The target is a DUF433 domain-containing protein from Bacteroidota.

Target sequence: MENPFLHIVSDPEILSGKPCIAGTRISVGLIMEWLGTGGTVETIAAKHPLLNAELVMEAIRYAARFAKNEIIIEVQTAA

Starting antibody Fv, numbered sequentially along each chain: VH: QVQLVQSGAEVKKPGASVKVSCKASGYTFRVQYIHWVRQAPGQGLEWIGYILPSRGRTYYNQKFKNRVTMTRDTSTSTAYMELSRLRSEDTAVYYCARLSIGKDSYSPFLGIWGQGTTLTVSS VL: DIQMTQSPSSLSASVGDRVTITCKASQSITDDLFNSLNWYQQKPGKAPKLLIYAVSNLQSGVPSRFSGSGSGTDFTLTISPVQAEDFATYYCQQTWTNPMTFGAGTKLELK

The predicted pose of the binder on its target:
């Protein structure tokens, strides 16, 4: 499984290319903001027919990959 | 030019199967949903379901479960809908359509339609 | 499933008239983020054509005599003034939940 994020799509005409759930204008960032403001995987998945729990979890894993890489890289270069 | 071109008309007997093709051009096929909609003679539009070509993710209207299968071939940018155990009530024009998103709206729409494929099921 | 009820099922109008077509959803299909109602036009022997998306947004190339409004469960398509090329069947569609159902259609005929 070479690409675990097949439902995360960047289209330059949608939110300037921010990664979104396929077929929606719902960015990974918006999903993370909903989680941070009290949303659950279930309540977020219910917001749009093209979302489900699996896709919300895919967005979370996508965001986690960037957070791990960005944090590690910044600590190394600041030294 | 974004375009969806469907296969030609089909005549089938009850109990047979049909596979309709929808060839896409002018956009990135693997990342845009293809929906299927049918219209019986003199009737309205009936939503069948969709496929996302990248992973082959599908959703089928429960009315058609166990009889409809949607597939794709990303190398030819072609989506397929197969309907099995055909009945006379399946006589209709079958459309494919591409899901689109407005740049200022969260709600999607079917912006590009194929020309339709007529299926006639008769004994 | 969300039932979409269009009315009237048909109506007659003359060129120059103002017509209003309504679409009622069996539950709310809008909130502060989503406006999940689209309008399509279909002429005999042709595929449907998008007119209005997200309740009120005119698709590129659609004349400004078409307008949409509504919220919650109640939506309208207005054509003013009606032109000869507008005699067709009109469908609403909700995209709030699967299955993404259509209304039964409203046929606009020349009087």
């Amino acid at each position: 499984m070479e690409n675990p994020f097949l439902h995360i799509v960047s289209d330059p005409e949608i939110l300037s290319g921010k990664p979104c759930i396929a077929g929606t204008r719902i960015s990974v960032g918006l999903i993370m903001e909903w989680l941070g403001t009290g949303g659950t995987v279930e309540t977020i998945a219910a917001k749009h027919p093209l979302l489900n729990a699996e896709l919300v979890m895919e967005a979370i894993r996508y965001a986690a990959r960037f957070a791990k890489n960005e944090i590690i890289i910044e600590v190394q270069t600041a030294a | 030019q974004v375009q969806l071109v469907q296969s030609g008309a089909e005549v089938k007997k009850p109990g047979a199967s049909v596979k309709v093709s929808c060839k896409a051009s002018g956009y990135t096929f693997r990342v845009q949903y293809i929906h299927w909609v049918r219209q019986a003679p003199g009737q309205g539009l009936e939503w069948i379901g969709y496929i996302l070509p990248s992973r082959g993710r599908t959703y089928y209207n429960q009315k058609f479960k166990n009889r409809v299968t949607m597939t794709r071939d990303t190398s030819t940018s072609t989506a397929y809908m197969e309907l099995s155990r055909l009945r006379s009530e399946d006589t209709a024009v079958y459309y494919c359509a591409r899901l689109s998103i407005g740049k200022d709206s969260y709600s999607p729409f079917l912006g590009i339609w194929g020309q339709g494929t007529t299926l006639t099921v008769s004994s | 499933d969300i039932q979409m009820t269009q009315s009237p099922s048909s109506l007659s109008a003359s060129v120059g008239d103002r017509v209003t077509i309504t679409c009622k959803a069996s539950q709310s299909i809008t909130d502060d983020l989503f406006n999940s109602l689209n309008w399509y036009q279909q002429k005999p022997g042709k595929a449907p054509k998008l007119l209005i998306y997200a309740v009120s947004n005119l698709q590129s190339g659609v004349p400004s005599r078409f307008s949409g409004s509504g919220s919650g469960t109640d939506f309208t398509l207005t054509i003013s003034p009606v032109q000869a090329e507008d005699f067709a069947t009109y469908y609403c569609q909700q995209t709030w939940t699967n299955p993404m159902t259509f209304g039964a259609g409203t046929k606009l005929e020349l009087k």

All structures and binding outcomes here are computational estimates, and none has been measured.

## VH P108Y

What happens when tyrosine replaces this CDR-H3 proline? Predicted affinity falls. VH P108 rests against target H48, whereas the mutant cannot be placed reliably on the target. Proline's compact, rigid ring may help shape the loop. The starting design remains the template, the design on which the next edit is made.

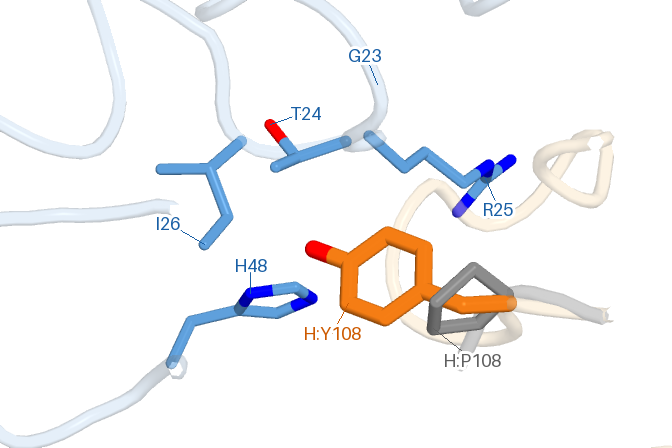
VH P108Y laid onto the earlier pose near target R25, I26 and H48, with the old side chain gray, the new one orange and target residues blue. The close-ups each come from a single predicted structure, whose polar contacts are dashed; the description keeps to bonds found in a majority of the models.

## VH R57W

How does tryptophan fare in place of this CDR-H2 arginine? The mutant is expected to be a stronger binder and becomes the template. Arginine hydrogen-bonds to the backbone of target L50; tryptophan instead lies against target H7, N52, E54 and L55 and hydrogen-bonds to E54. Its broad ring probably covers this patch better. VH Y33 and Y50 also gain hydrogen bonds to the target backbone, though some packing elsewhere is lost.

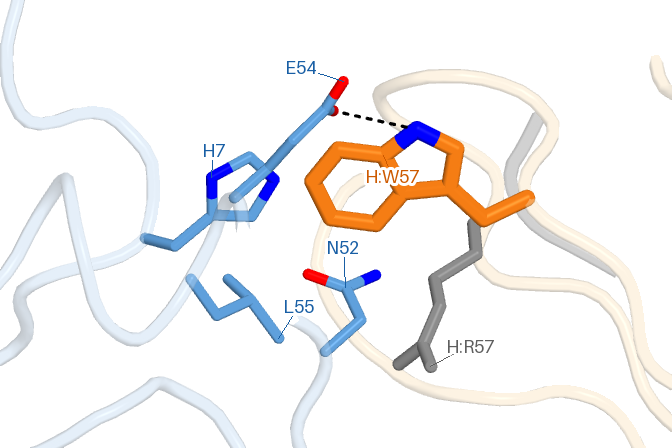
VH R57W near target H7, N52, E54 and L55, with the old binder laid onto the new pose.

## VL W96K

What does a lysine do here in CDR-L3? It is expected to reduce affinity. Tryptophan only grazes target K47 and P49, and lysine grazes P49 alone. A positive charge near K47 may be unwelcome, but such faint contacts explain little.

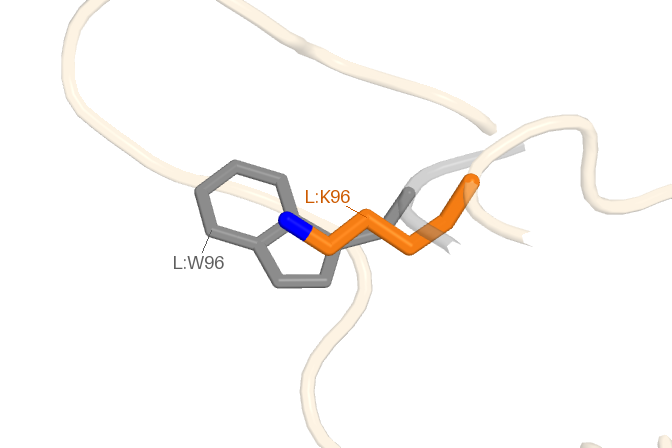
VL W96K, with no target residue close enough to draw.

## VH Y106F

What if this CDR-H3 tyrosine loses its hydroxyl? Predicted affinity falls sharply. Tyrosine sits against target R25, while the phenylalanine mutant has no dependable binding pose. The hydroxyl seems to matter, although the contacts show no hydrogen bond to explain why.

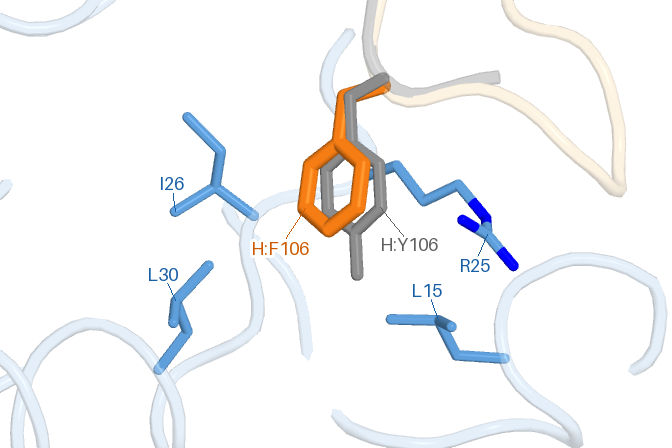
VH Y106F beside target L15, R25, I26 and L30.

## VH P108W

How does tryptophan compare with proline at VH 108? This mutant is expected to be a much weaker binder. In the current template the proline touches target L50; with tryptophan, the placement of the antibody is uncertain. As with tyrosine, a large ring may crowd the site or alter the loop.

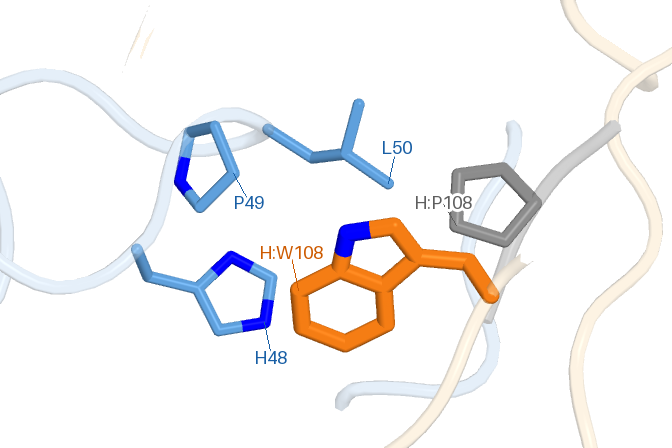
VH P108W beside target H48, P49 and L50.

## VL M100F

What comes of exchanging this CDR-L3 methionine for phenylalanine? Predicted affinity rises, and the edit joins VH R57W in the template. Methionine touches target P49 and L50. Phenylalanine touches only P49, against which VL N98 now packs too. Aromatic rings often stack well on proline, which may outweigh the lost contacts.

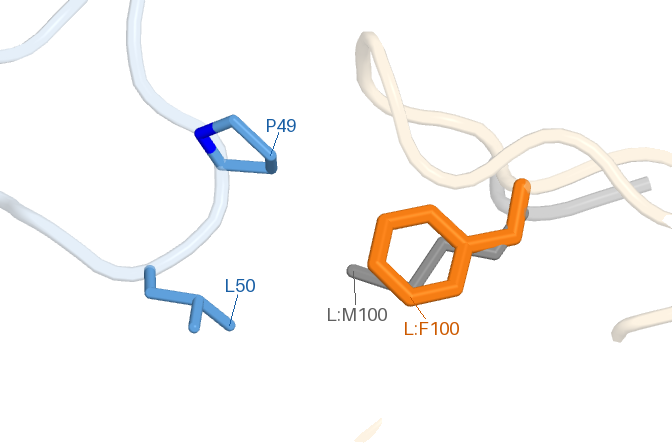
VL M100F next to target P49 and L50.

## VH I101Y

What if tyrosine takes the place of this CDR-H3 isoleucine? The edit is expected to reduce affinity greatly. Tyrosine keeps isoleucine's contacts with target G23 and T24, reaches R25 and hydrogen-bonds to the G23 backbone. However, VH V31 loses target L6, and VH K103 loses target E13. The larger ring may displace its neighbours, though the contacts do not account for so large a drop.

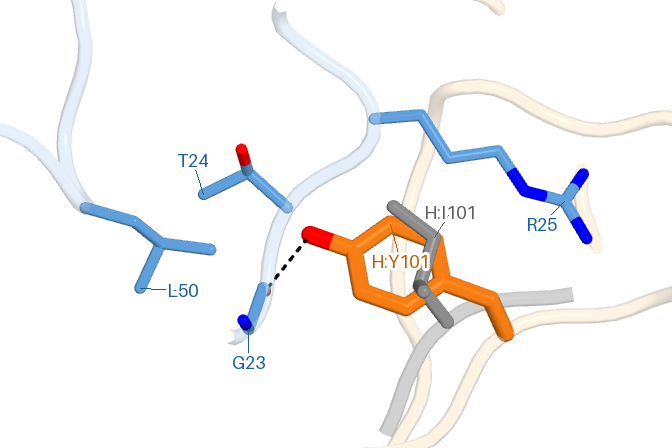
VH I101Y among target G23, T24, R25 and L50.

## VH K103Q

How does neutral glutamine compare with this CDR-H3 lysine? Predicted affinity falls steeply. Lysine lies against target E13, and its backbone hydrogen-bonds to target R25; the mutant yields no trustworthy pose. Since glutamine could make the same backbone bond, the loss of positive charge near E13 is a plausible cause.

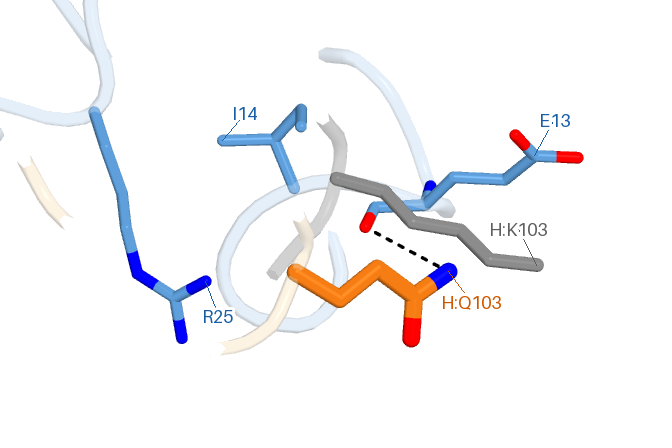
VH K103Q near target E13, I14 and R25.

## VH R30D

What does reversing this CDR-H1 charge do? Predicted affinity is essentially unchanged, and the template keeps arginine. Arginine touches target L6, while aspartate makes no consistent contact and VH I101 picks up target R25. The arginine's contact appears dispensable or easily offset.

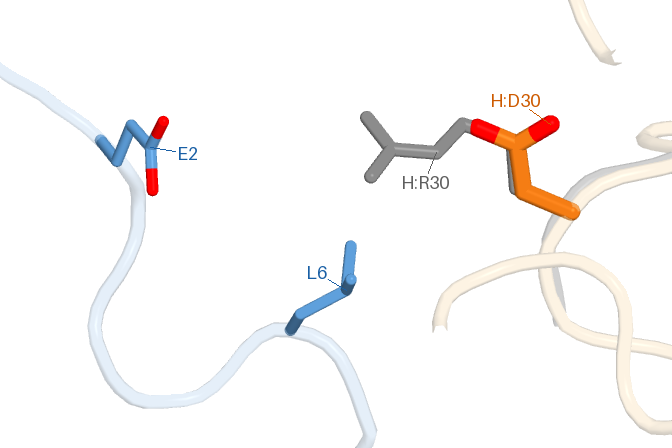
VH R30D near target E2 and L6.

## VH Y106E

And if VH Y106 becomes glutamate? The mutant is expected to be a far weaker binder. Although an acid could in principle pair with target R25, tyrosine's packing there gives way to an uncertain pose. Taken with the phenylalanine result, this suggests that the site favors ring and hydroxyl together.

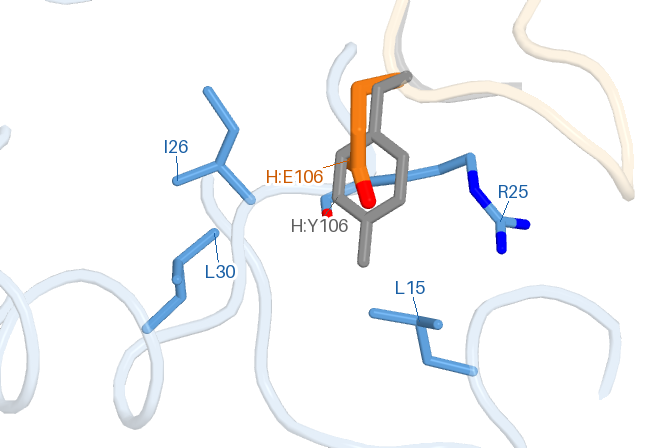
VH Y106E beside target L15, R25, I26 and L30.

## VH R55A

What follows from trimming this CDR-H2 arginine to alanine? Predicted affinity falls. Arginine brushes target E2 and H7, and alanine only H7. VH V31 and S54 also lose their packing against target L6 and H7, respectively. The long, positive side chain may help hold this edge of the interface in place.

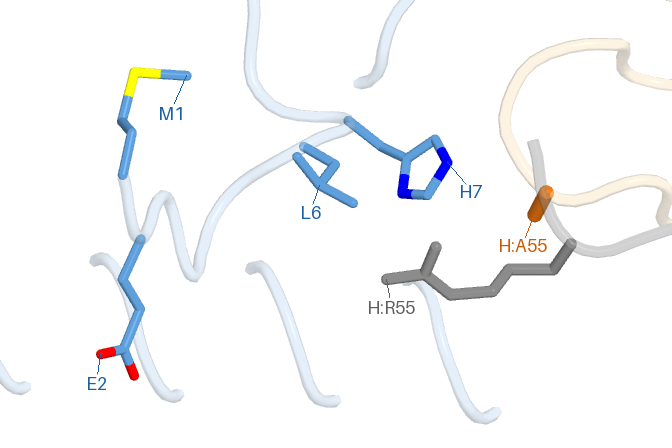
VH R55A near target M1, E2, L6 and H7.

## VL L33W

What is the effect of tryptophan in place of this CDR-L1 leucine? It is expected to reduce affinity substantially. Leucine makes a hydrophobic contact with target L30, on a helix, whereas the mutant cannot be positioned with confidence. There may be too little room for a double ring.

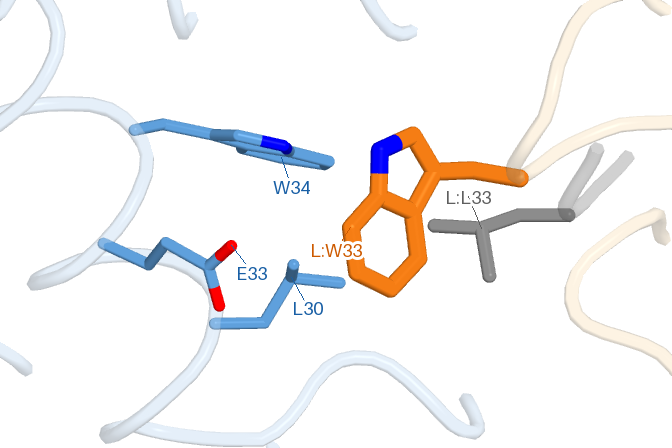
VL L33W beside target L30, E33 and W34.

## VH Y50I

How does isoleucine do in place of this CDR-H2 tyrosine? Predicted affinity holds about level, so the template stays as it is. Tyrosine hydrogen-bonds to the backbone of target P49, which isoleucine merely skims. That bond may add little, or a new contact between VH I101 and target R25 may compensate.

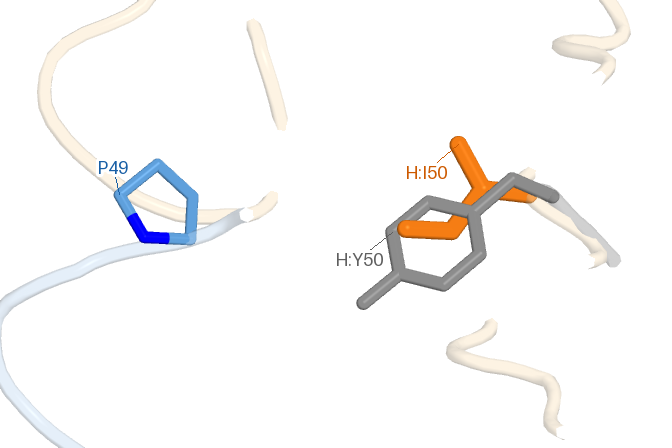
VH Y50I next to target P49.

## VL F34Q

What if this CDR-L1 phenylalanine becomes a polar glutamine? A large fall in predicted affinity follows. Phenylalanine nestles against target I26, W34 and H48. Glutamine keeps only H48 and adds a hydrogen bond to the target K47 backbone, while VH Y33 loses its bond to target L50. One polar link probably cannot replace the ring's hydrophobic packing.

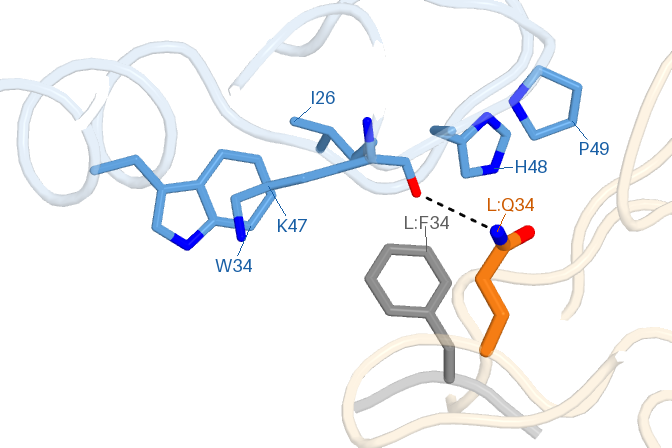
VL F34Q among target I26, W34, K47, H48 and P49.

## VH S54G

What happens when this CDR-H2 serine becomes glycine? The edit is expected to enhance affinity and enters the template. Serine packs against and hydrogen-bonds to target H7, which glycine hardly reaches. Meanwhile VH V31 shifts from target L6 to V9, VH Y33 gains target G23, VH Y50 gains target L50, and VH W57 loses target H7 and N52. Glycine's backbone freedom may let the loops settle more favorably.

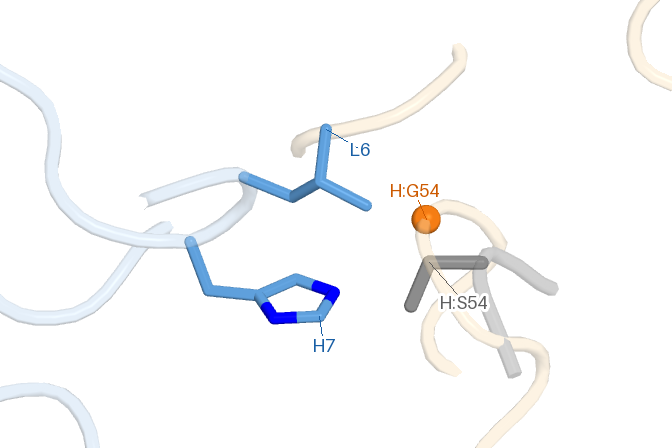
VH S54G near target L6 and H7.

## VH L99Y

How does tyrosine compare with this CDR-H3 leucine? The mutant is expected to be a much weaker binder. Both side chains meet target L50, and VH K103 even gains a salt bridge to target E13, though VH R55 loses target L6. The contacts leave the drop unexplained; tyrosine may be too bulky or polar here.

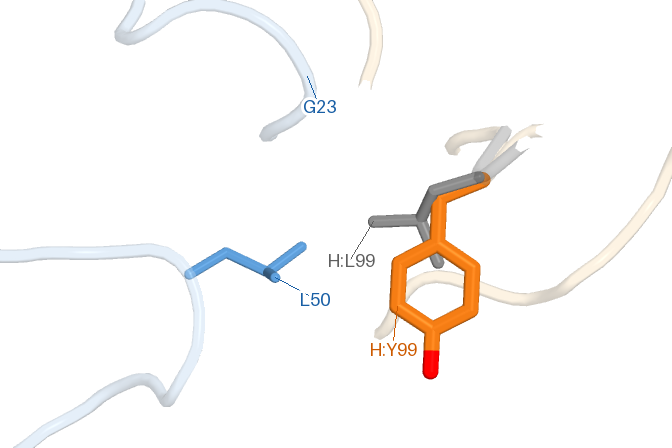
VH L99Y beside target G23 and L50.

## VH W57S

What does serine do in place of the tryptophan at VH 57? Predicted affinity falls, and the template retains tryptophan. Serine hydrogen-bonds to target E54 but gives up the ring's packing against E54 and L55. As with arginine, a hydrogen bond seems to be worth less here than broad contact.

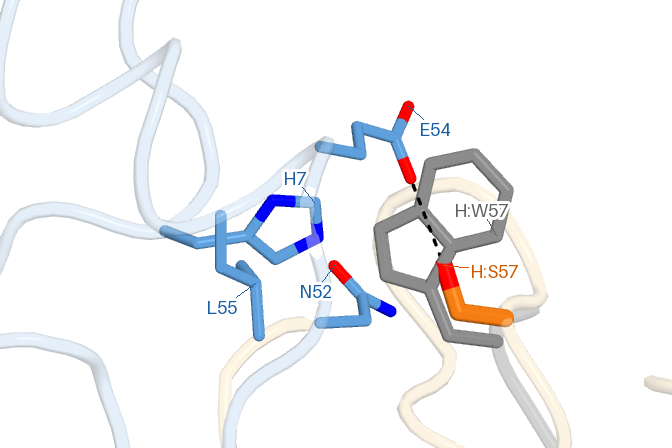
VH W57S near target H7, N52, E54 and L55.

## The resulting design

Which design ranks highest? It combines VH S54G/R57W with VL M100F, has a confidently modelled interface and is expected to be a far stronger binder than the starting design.

Its sequence: VH: QVQLVQSGAEVKKPGASVKVSCKASGYTFRVQYIHWVRQAPGQGLEWIGYILPGRGWTYYNQKFKNRVTMTRDTSTSTAYMELSRLRSEDTAVYYCARLSIGKDSYSPFLGIWGQGTTLTVSS VL: DIQMTQSPSSLSASVGDRVTITCKASQSITDDLFNSLNWYQQKPGKAPKLLIYAVSNLQSGVPSRFSGSGSGTDFTLTISPVQAEDFATYYCQQTWTNPFTFGAGTKLELK

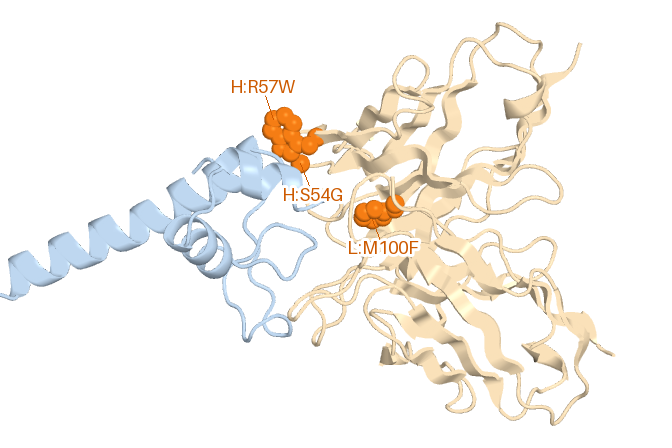
The whole final complex, with the target pale blue, the binder pale orange and side chains that differ from the start as orange spheres.

What does this target want from a binder? The predictions favor close hydrophobic packing around target P49 and L50, supplied by leucine at VH 99, proline at VH 108 and phenylalanine at VL 100. VH Y33, VH Y50 and VL N98 hydrogen-bond to the backbone of that loop, although isoleucine does about as well at VH 50. Aromatic rings are preferred at VH 57, against target E54 and L55, and at VL 34, against target I26 and H48. Near target R25, the preference is for tyrosine at VH 106 and lysine at VH 103; near target H7, it is for glycine at VH 54 and arginine at VH 55.

The predictions argue against large aromatics at VH 99, 101 and 108 or VL 33, against lysine at VL 96, and against trading a well-packed ring for a single hydrogen bond.